Designing a minibinder against the archaeal signal recognition particle 19 kDa protein

Target sequence: MKQPGKRVIWPANLDSTKSREEGRKLAKGLAVQAPRLEEINEAATRLSLEAEVAAGKSRPRSWWEKGGYVILPKNDARTTMLRSLASEIKKIRAAKSSQEKTRK

Starting minibinder: GPYSAYMTTYEARDANGNPTFAVWVLKDGDLAYQDKNGTTFSVDPDEDLDDDDRRDLRRLLRRLRRSSADFSEVIALIEAYLNR

Structure prediction before any mutation:
Amino acid sequence: MKQPGKRVIWPANLDSTKSREEGRKLAKGLAVQAPRLEEINEAATRLSLEAEVAAGKSRPRSWWEKGGYVILPKNDARTTMLRSLASEIKKIRAAKSSQEKTRK
Amino acid sequence: GPYSAYMTTYEARDANGNPTFAVWVLKDGDLAYQDKNGTTFSVDPDEDLDDDDRRDLRRLLRRLRRSSADFSEVIALIEAYLNR
Repeated sequence: MKQPGKRVIWPANLDSTKSREEGRKLAKGLAVQAPRLEEINEAATRLSLEAEVAAGKSRPRSWWEKGGYVILPKNDARTTMLRSLASEIKKIRAAKSSQEKTRK
Repeated sequence: GPYSAYMTTYEARDANGNPTFAVWVLKDGDLAYQDKNGTTFSVDPDEDLDDDDRRDLRRLLRRLRRSSADFSEVIALIEAYLNR
């Protein structure tokens, strides 16, 4: 039996500071400001997704090696996974800074 | 590591030899794309392509055809996906 397929998720895919041409795949209101790879990995863990993180290189030979990415199993449609990851990152951030950054 | 076992990377270069964009082809046929401006997308061939996927693939196809690098295998793959 073959392994389930994999897909690449870039931080830009769920980054509210990026345009759609820069790679954002969620509406800005659903996205997260400047998500870090570690936050995406923690979100995946909370969603019980087996994530493989390709960290950005400290000495990249090409520009695409700077930003890093996450490899996820194809358990759901790509947009569904992105929305769930973004939602979890918002919860992670709220828990860490519950009184300061999101109060209005 | 496990990442190199999953993908082949194709890259385009400008006249000075600097990388301009890259395409990753995963073993199961997924495509991913990134350029130096941070533009990215990916496509899952196991799912029906929606209008956004088709637009992204057509954009990529135009860039690959204009490149001096040999992307003939990637072009054929994208054309197959668009004809589904």

Every structure and binding outcome here came from computational prediction, and none was measured.

Round 1. The mutation p.Asp35Ile was predicted to be deleterious relative to the starting design, which remained the incumbent, the best design so far. Binder Asp35, in strand 3, had only grazed target Trp63. The variant had no reliable pose, and so slight a contact did not explain the result.

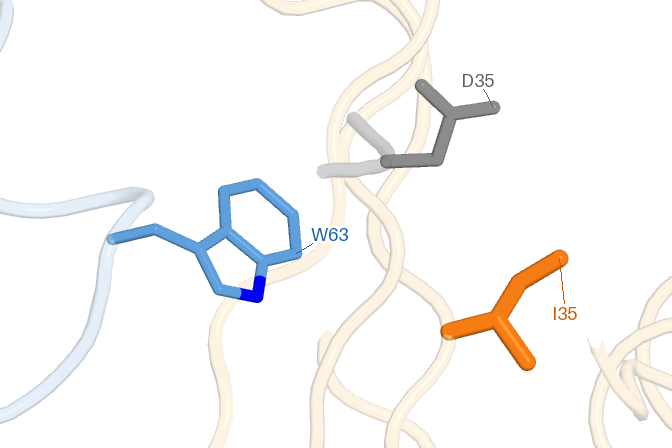
Mutation p.Asp35Ile near target Trp63, overlaid on the earlier pose, with the old side chain gray, the new one orange and target residues blue. Throughout, dashed lines are the polar contacts of just the one model drawn; a bond that most other predictions lack is treated as absent in the text.

Round 2. With p.Tyr33Arg, computed binding went down. Binder Tyr33, also in strand 3, had lightly touched target Trp10, and the variant could not be placed with confidence. Trading a ring for a positive charge may have disturbed the binder's sheet or suited this basic target poorly.

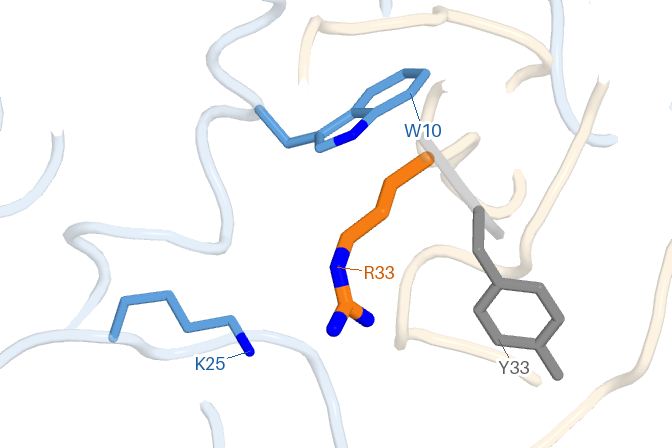
Mutation p.Tyr33Arg near target Trp10 and Lys25, overlaid on the earlier pose.

Round 3. The variant p.Tyr3Gln/p.Ser42Lys/p.Glu47Arg was predicted to bind worse. Binder Tyr3 had packed against target Ala54 and Ile71 and hydrogen-bonded to the target's Val53 backbone. The backbone of binder Ser42 had bonded to target Arg78, and binder Glu47 had formed a salt bridge with target Arg7. No dependable pose emerged, but new positive charges near these arginines plausibly caused repulsion.

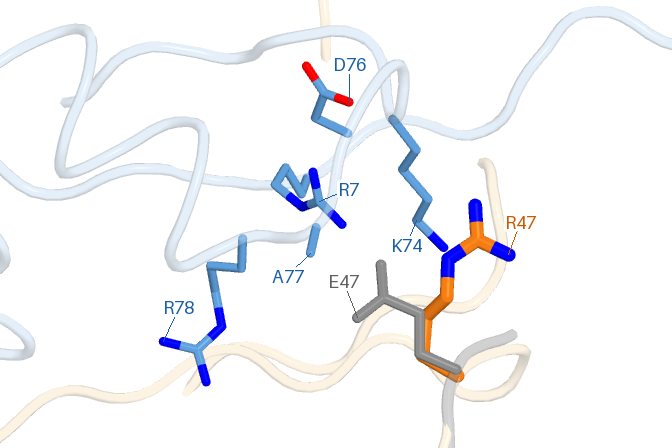
Mutation p.Glu47Arg near target Arg7, Lys74 and Arg78, overlaid on the earlier pose.

Round 4. Predicted affinity was lower for p.Glu11Arg/p.Asp30Tyr/p.Asp52Thr. Binder Glu11 had rested against target Trp64, while binder Asp30 and Asp52 had paired with target Lys74 and Arg20, respectively. The new pose was uncertain, though removing three acids probably weakened the charge match.

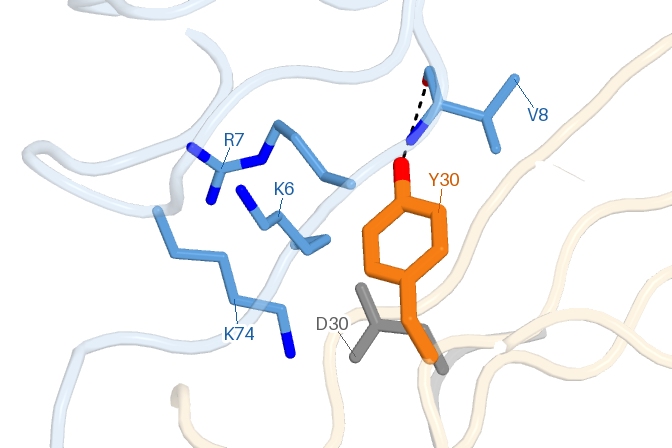
Mutation p.Asp30Tyr near target Lys6, Arg7, Val8 and Lys74.

Round 5. The combination p.Tyr6Trp/p.Asn37Phe/p.Glu47Thr was predicted to be deleterious. Among these binder loop residues, Tyr6 had lain against target Lys6, and Asn37 had brushed target Glu22. Threonine could not reproduce the salt bridge from binder Glu47 to target Arg7, but without a trustworthy pose the cause stayed open.

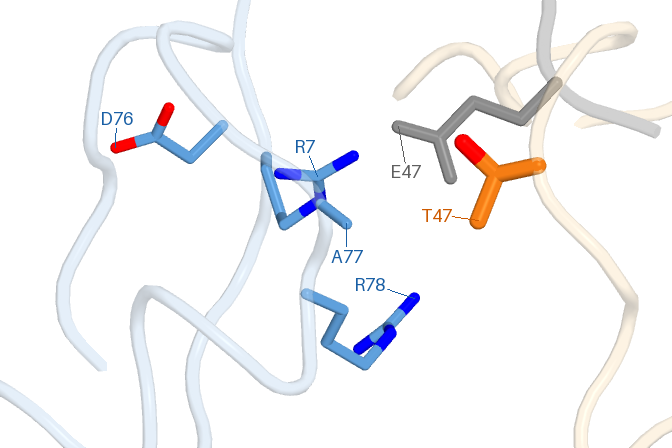
Mutation p.Glu47Thr near target Arg7, Ala77 and Arg78.

Round 6. Computed binding fell with p.Asp35Ser/p.Lys36Ile/p.Glu47Ile. Binder Lys36 had packed against target Trp63, which binder Asp35 scarcely reached, and the acid facing target Arg7 was again removed. No convincing pose was found, and the starting design remained the incumbent.

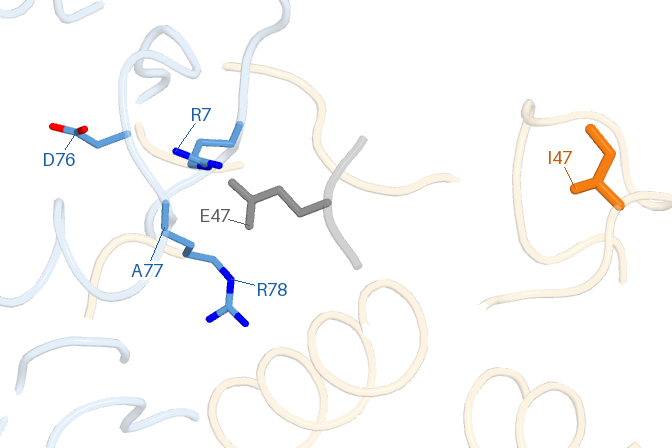
Mutation p.Glu47Ile near target Arg7, Ala77 and Arg78, overlaid on the earlier pose.

Round 7. The mutation p.Trp24Phe was predicted to be strongly beneficial and became the incumbent. In binder strand 2, phenylalanine kept the tryptophan's contacts with target Trp10 and Trp64. Hydrogen bonds appeared elsewhere: binder Gln34 to the target's Trp64 backbone, binder Thr40 to target Glu22 through both backbones, and the binder's Phe41 backbone to target Trp10. The smaller ring may have let the sheet settle closer while preserving aromatic packing.

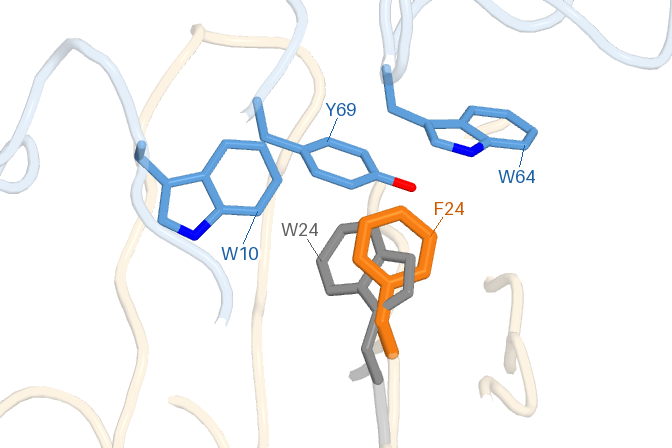
Mutation p.Trp24Phe near target Trp10, Trp64 and Tyr69.

Round 8. The variant p.Tyr3Ala/p.Phe24Gln/p.Leu26Val was predicted to bind much worse and was discarded. Binder Ala3 only skimmed target Glu52 and Ile71, where tyrosine had packed. Binder Gln24 kept target Trp10 but lost Trp64, and binder Val26 no longer reached target Arg7. The salt bridge from binder Asp30 to target Lys74 also disappeared. Losing nonpolar surface at three sites probably loosened the interface.

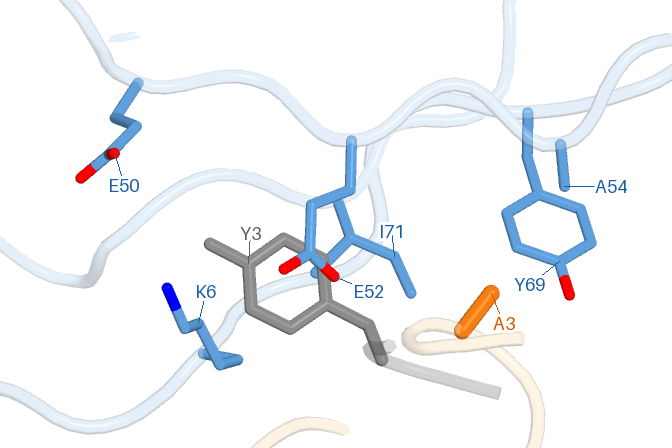
Mutation p.Tyr3Ala near target Glu52, Ala54 and Ile71.

Round 9. Predicted affinity was much higher for p.Pro19Ile/p.Ala22Arg/p.Asp56Gln, and all three mutations joined the incumbent. Binder Pro19 had packed against target Trp63 and Trp64; isoleucine kept Trp64 and made a backbone hydrogen bond to Trp63. Binder Arg22 reached both rings, whereas alanine had met only Trp64. Arginine's long chain and flat, charged tip generally suit tryptophan faces.

In helix 1, binder Gln56 bonded to the target's Glu21 backbone, where aspartate had lacked a steady partner, and binder Arg55 gained a salt bridge to that glutamate. Binder Glu11 and Gln34 lost contact with target Trp64. No single mutation could be credited with the net gain.

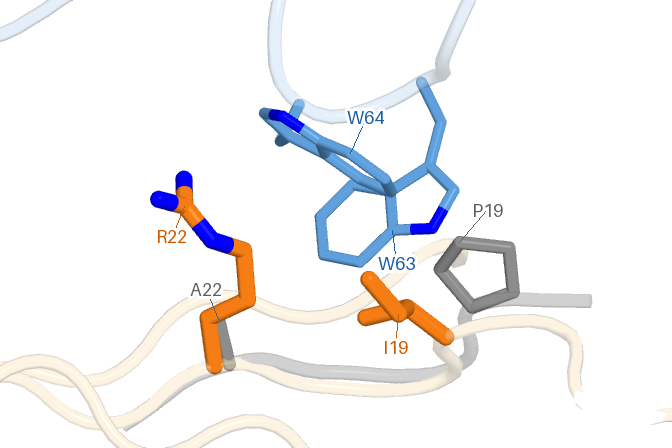
Mutations p.Pro19Ile and p.Ala22Arg near target Trp63 and Trp64.

Round 10. Computed binding dropped sharply with p.Leu26Tyr, leaving the incumbent unchanged. Binder Leu26, in strand 2, had fitted against target Lys6, Arg7 and Val8, but tyrosine retained only Val8. Binder Tyr3 and Tyr6 also lost their hydrogen bonds to target Val53 and Glu52. The rigid ring apparently fitted this strand less well than leucine.

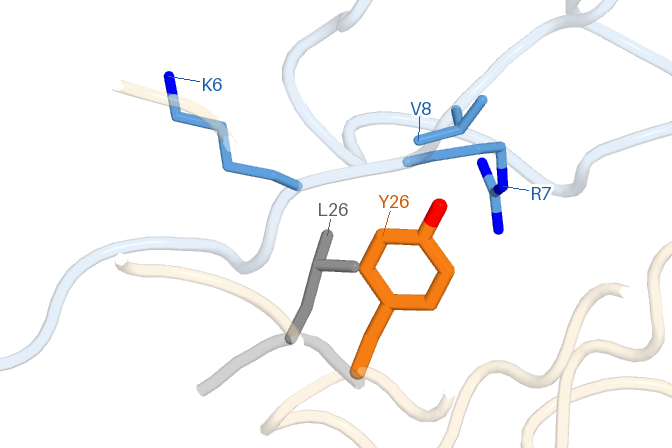
Mutation p.Leu26Tyr near target Lys6, Arg7 and Val8.

Round 11. The combination p.Tyr3Ala/p.Tyr6Gln/p.Ile19Phe was predicted to be strongly deleterious and was dropped. Binder Ala3 gave up the tyrosine's packing on target Glu52, Val53, Ala54 and Ile71, and binder Gln6 lost its hold on target Lys6 and Glu52. Binder Phe19 still met target Trp64 but lacked the bond to Trp63, while binder Arg22 left both rings. Two separate patches thus appeared to weaken together.

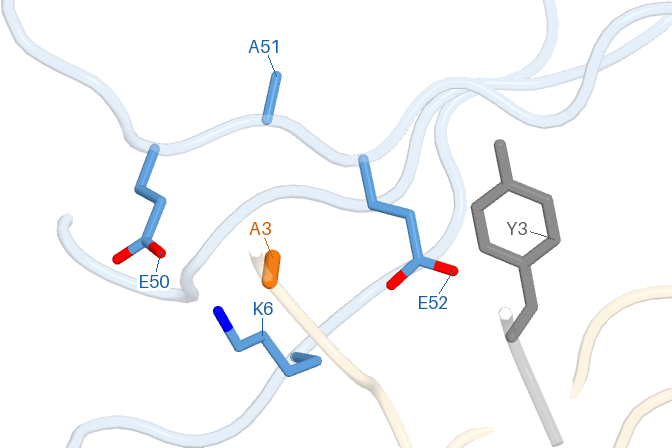
Mutation p.Tyr3Ala near target Lys6 and Glu52, with the old binder overlaid on the new pose.

Round 12. For p.Asp35Pro/p.Val43Ser/p.Asp46Thr, predicted affinity was far lower, and the incumbent stood. Binder Asp35 and Val43 had made only glancing contacts with target Trp63 and Arg78, whereas binder Asp46 had paired with target Lys74. The variant lacked a reliable pose. Besides the lost charge, proline may have distorted strand 3, since it cannot donate a backbone hydrogen bond.

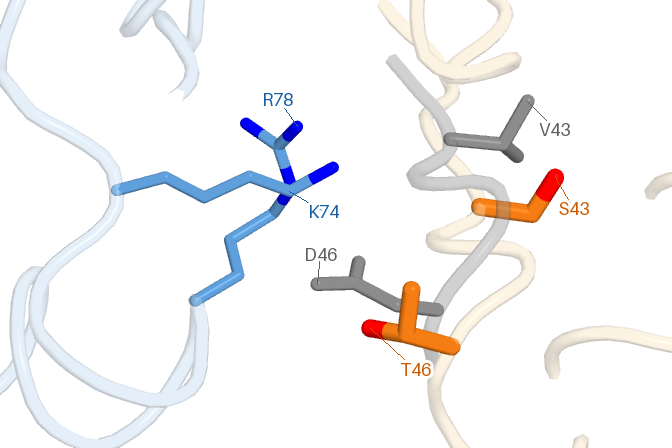
Mutations p.Asp46Thr and p.Val43Ser near target Lys74 and Arg78.

Round 13. The variant p.Phe24Val/p.Asp46Tyr/p.Arg55Ile was predicted to bind far worse and was set aside. In the incumbent, binder Phe24 packed against target Trp10 and Tyr69, while binder Asp46 and Arg55 formed salt bridges with target Lys74 and Glu21. None of the replacements held a steady contact. Valine was probably too short, and the other two lacked the matching charges.

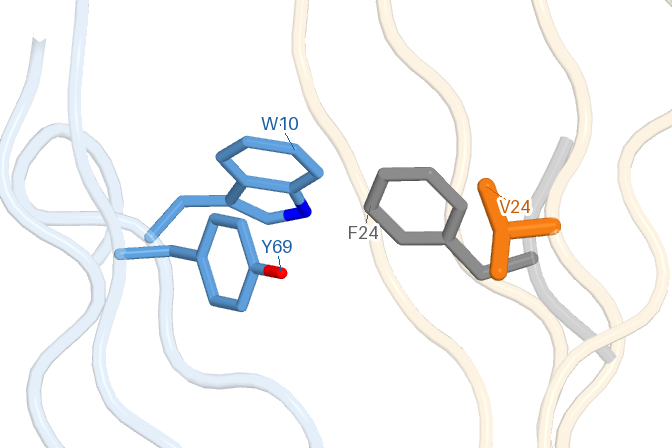
Mutation p.Phe24Val near target Trp10 and Tyr69.

Round 14. Computed binding went down steeply with p.Gln34Met/p.Glu47Phe/p.Asp53Leu, so it was not kept. Binder Met34 added target Trp64 to its contacts with Trp10 and Trp63. Binder Phe47, however, kept only target Ala77, losing the salt bridge to Arg7 and the hydrogen bond to the Arg78 backbone. Binder Leu53 lost the pairing with target Lys25. The extra packing seemingly could not repay these polar losses.

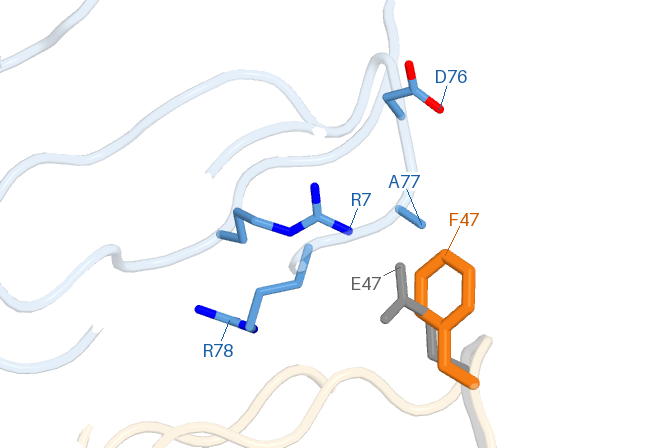
Mutation p.Glu47Phe near target Arg7, Ala77 and Arg78.

Round 15. The mutation p.Val43Asn was predicted to be strongly deleterious, and valine was retained. Both side chains only grazed target Arg78, so direct contact did not explain the result. Elsewhere, binder Arg22 lost target Trp63 and binder Asp50 lost target Lys25. Valine favors strands more than asparagine does, so it may have supported the binder's strand 4.

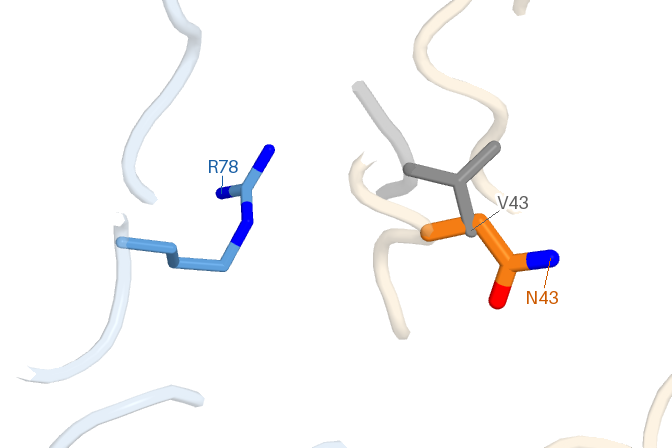
Mutation p.Val43Asn near target Arg78.

Round 16. Predicted affinity fell far below the incumbent's with p.Arg22Tyr/p.Ala32Ile/p.Phe41Val. Binder Arg22 had covered target Trp63 and Trp64, binder Ala32 had nestled against target Val8 and Trp10, and the binder's Phe41 backbone had bonded to target Trp10. Isoleucine may have crowded the alanine's site, but no credible pose was available to show it.

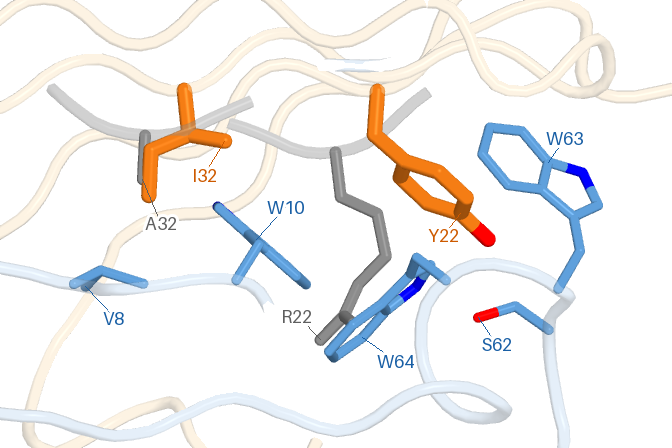
Mutations p.Arg22Tyr and p.Ala32Ile near target Val8, Trp10, Trp63 and Trp64.

Round 17. With p.Leu26Glu, the binder was predicted to bind much worse, and leucine stayed. Glutamate gained a salt bridge to target Arg78 and a hydrogen bond to the target's Val8 backbone, but lost packing on target Lys6 and Arg7. Binder Phe24 also lost target Tyr69, and binder Asp30 lost target Lys74. Together with tyrosine's result, this suggested a site that needed leucine's nonpolar shape.

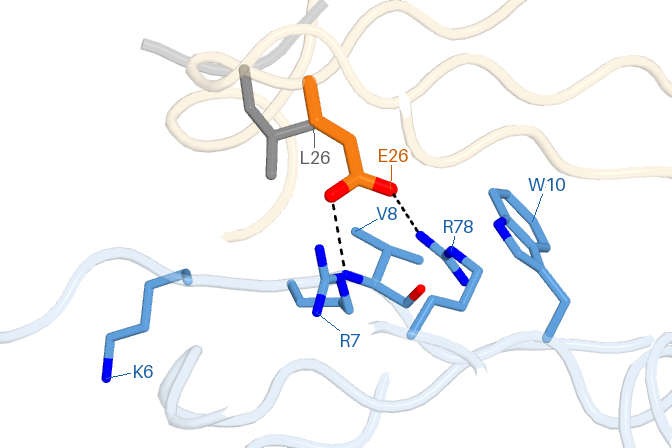
Mutation p.Leu26Glu near target Lys6, Arg7, Val8 and Arg78.

Round 18. The combination p.Arg22Val/p.Thr39Glu/p.Pro45Trp was predicted to be highly deleterious and was not adopted. Binder Val22 reached target Trp64 but no longer Trp63. Binder Thr39 had skimmed target Glu21 and Glu22, and binder Pro45 target Lys74; neither replacement found a steady partner. Binder Thr40 and Ser42 each lost a hydrogen bond to the target's backbone, suggesting that strand 4 had shifted.

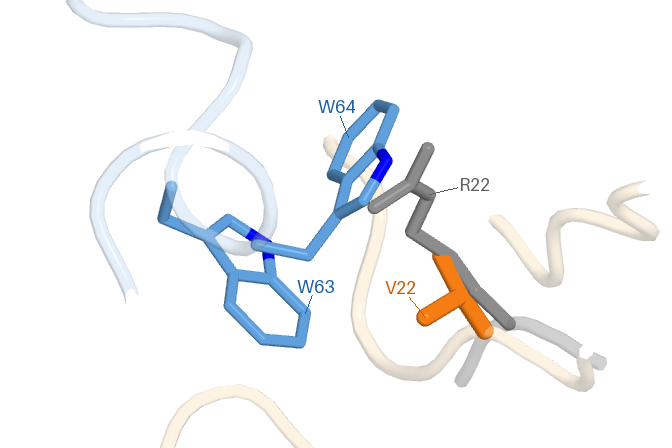
Mutation p.Arg22Val near target Trp63 and Trp64.

Round 19. Computed binding went down with p.Phe24His/p.Asp46Phe/p.Arg59Glu, and the incumbent held. The smaller, more polar binder His24 kept target Trp10 but lost Tyr69. Binder Phe46 and Glu59 gave up salt bridges to target Lys74 and Glu21, and the new acid may have repelled that glutamate.

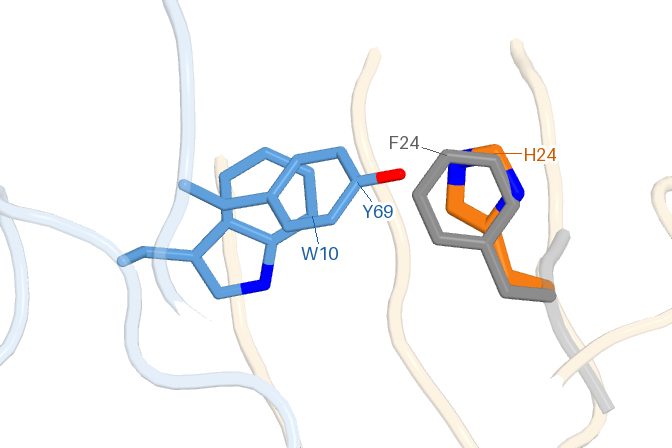
Mutation p.Phe24His near target Trp10 and Tyr69.

The best design came from round 9 and carried p.Pro19Ile/p.Ala22Arg/p.Trp24Phe/p.Asp56Gln. It had a confidently modelled interface and was predicted to bind far better than the starting design.

Final minibinder: GPYSAYMTTYEARDANGNITFRVFVLKDGDLAYQDKNGTTFSVDPDEDLDDDDRRQLRRLLRRLRRSSADFSEVIALIEAYLNR

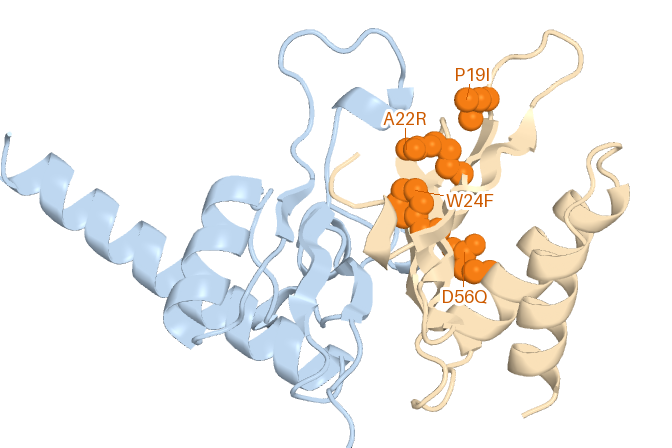
The final complex, with the target pale blue, the binder pale orange and side chains that differ from the start as orange spheres.

The predictions favored a closely fitted nonpolar center: binder Phe24 against target Trp10 and Tyr69, binder Leu26 along target Lys6 to Val8, and a small binder Ala32 beside target Val8 and Trp10. Single mutations supported phenylalanine over tryptophan at binder position 24, leucine over tyrosine or glutamate at 26, and valine over asparagine at 43, in the strand that hydrogen-bonded to the target.

Evidence for the flanks came from combined mutations and was less certain. It favored binder Ile19 and a long Arg22 at target Trp63 and Trp64, and binder tyrosines 3 and 6 around target Glu52. It also favored locally matched charge, with binder acids at 30, 46, 47, 52 and 53 facing target Lys74, Arg7, Arg20 and Lys25, and binder Arg55, Arg59 and a neutral Gln56 facing target Glu21.

The predictions argued against shrinking the tyrosines, exchanging paired charges for hydrophobic groups, and sacrificing central packing for a new salt bridge. They also cautioned against treating binder Tyr33, Asp35 and Val43 as free to change merely because they made little contact.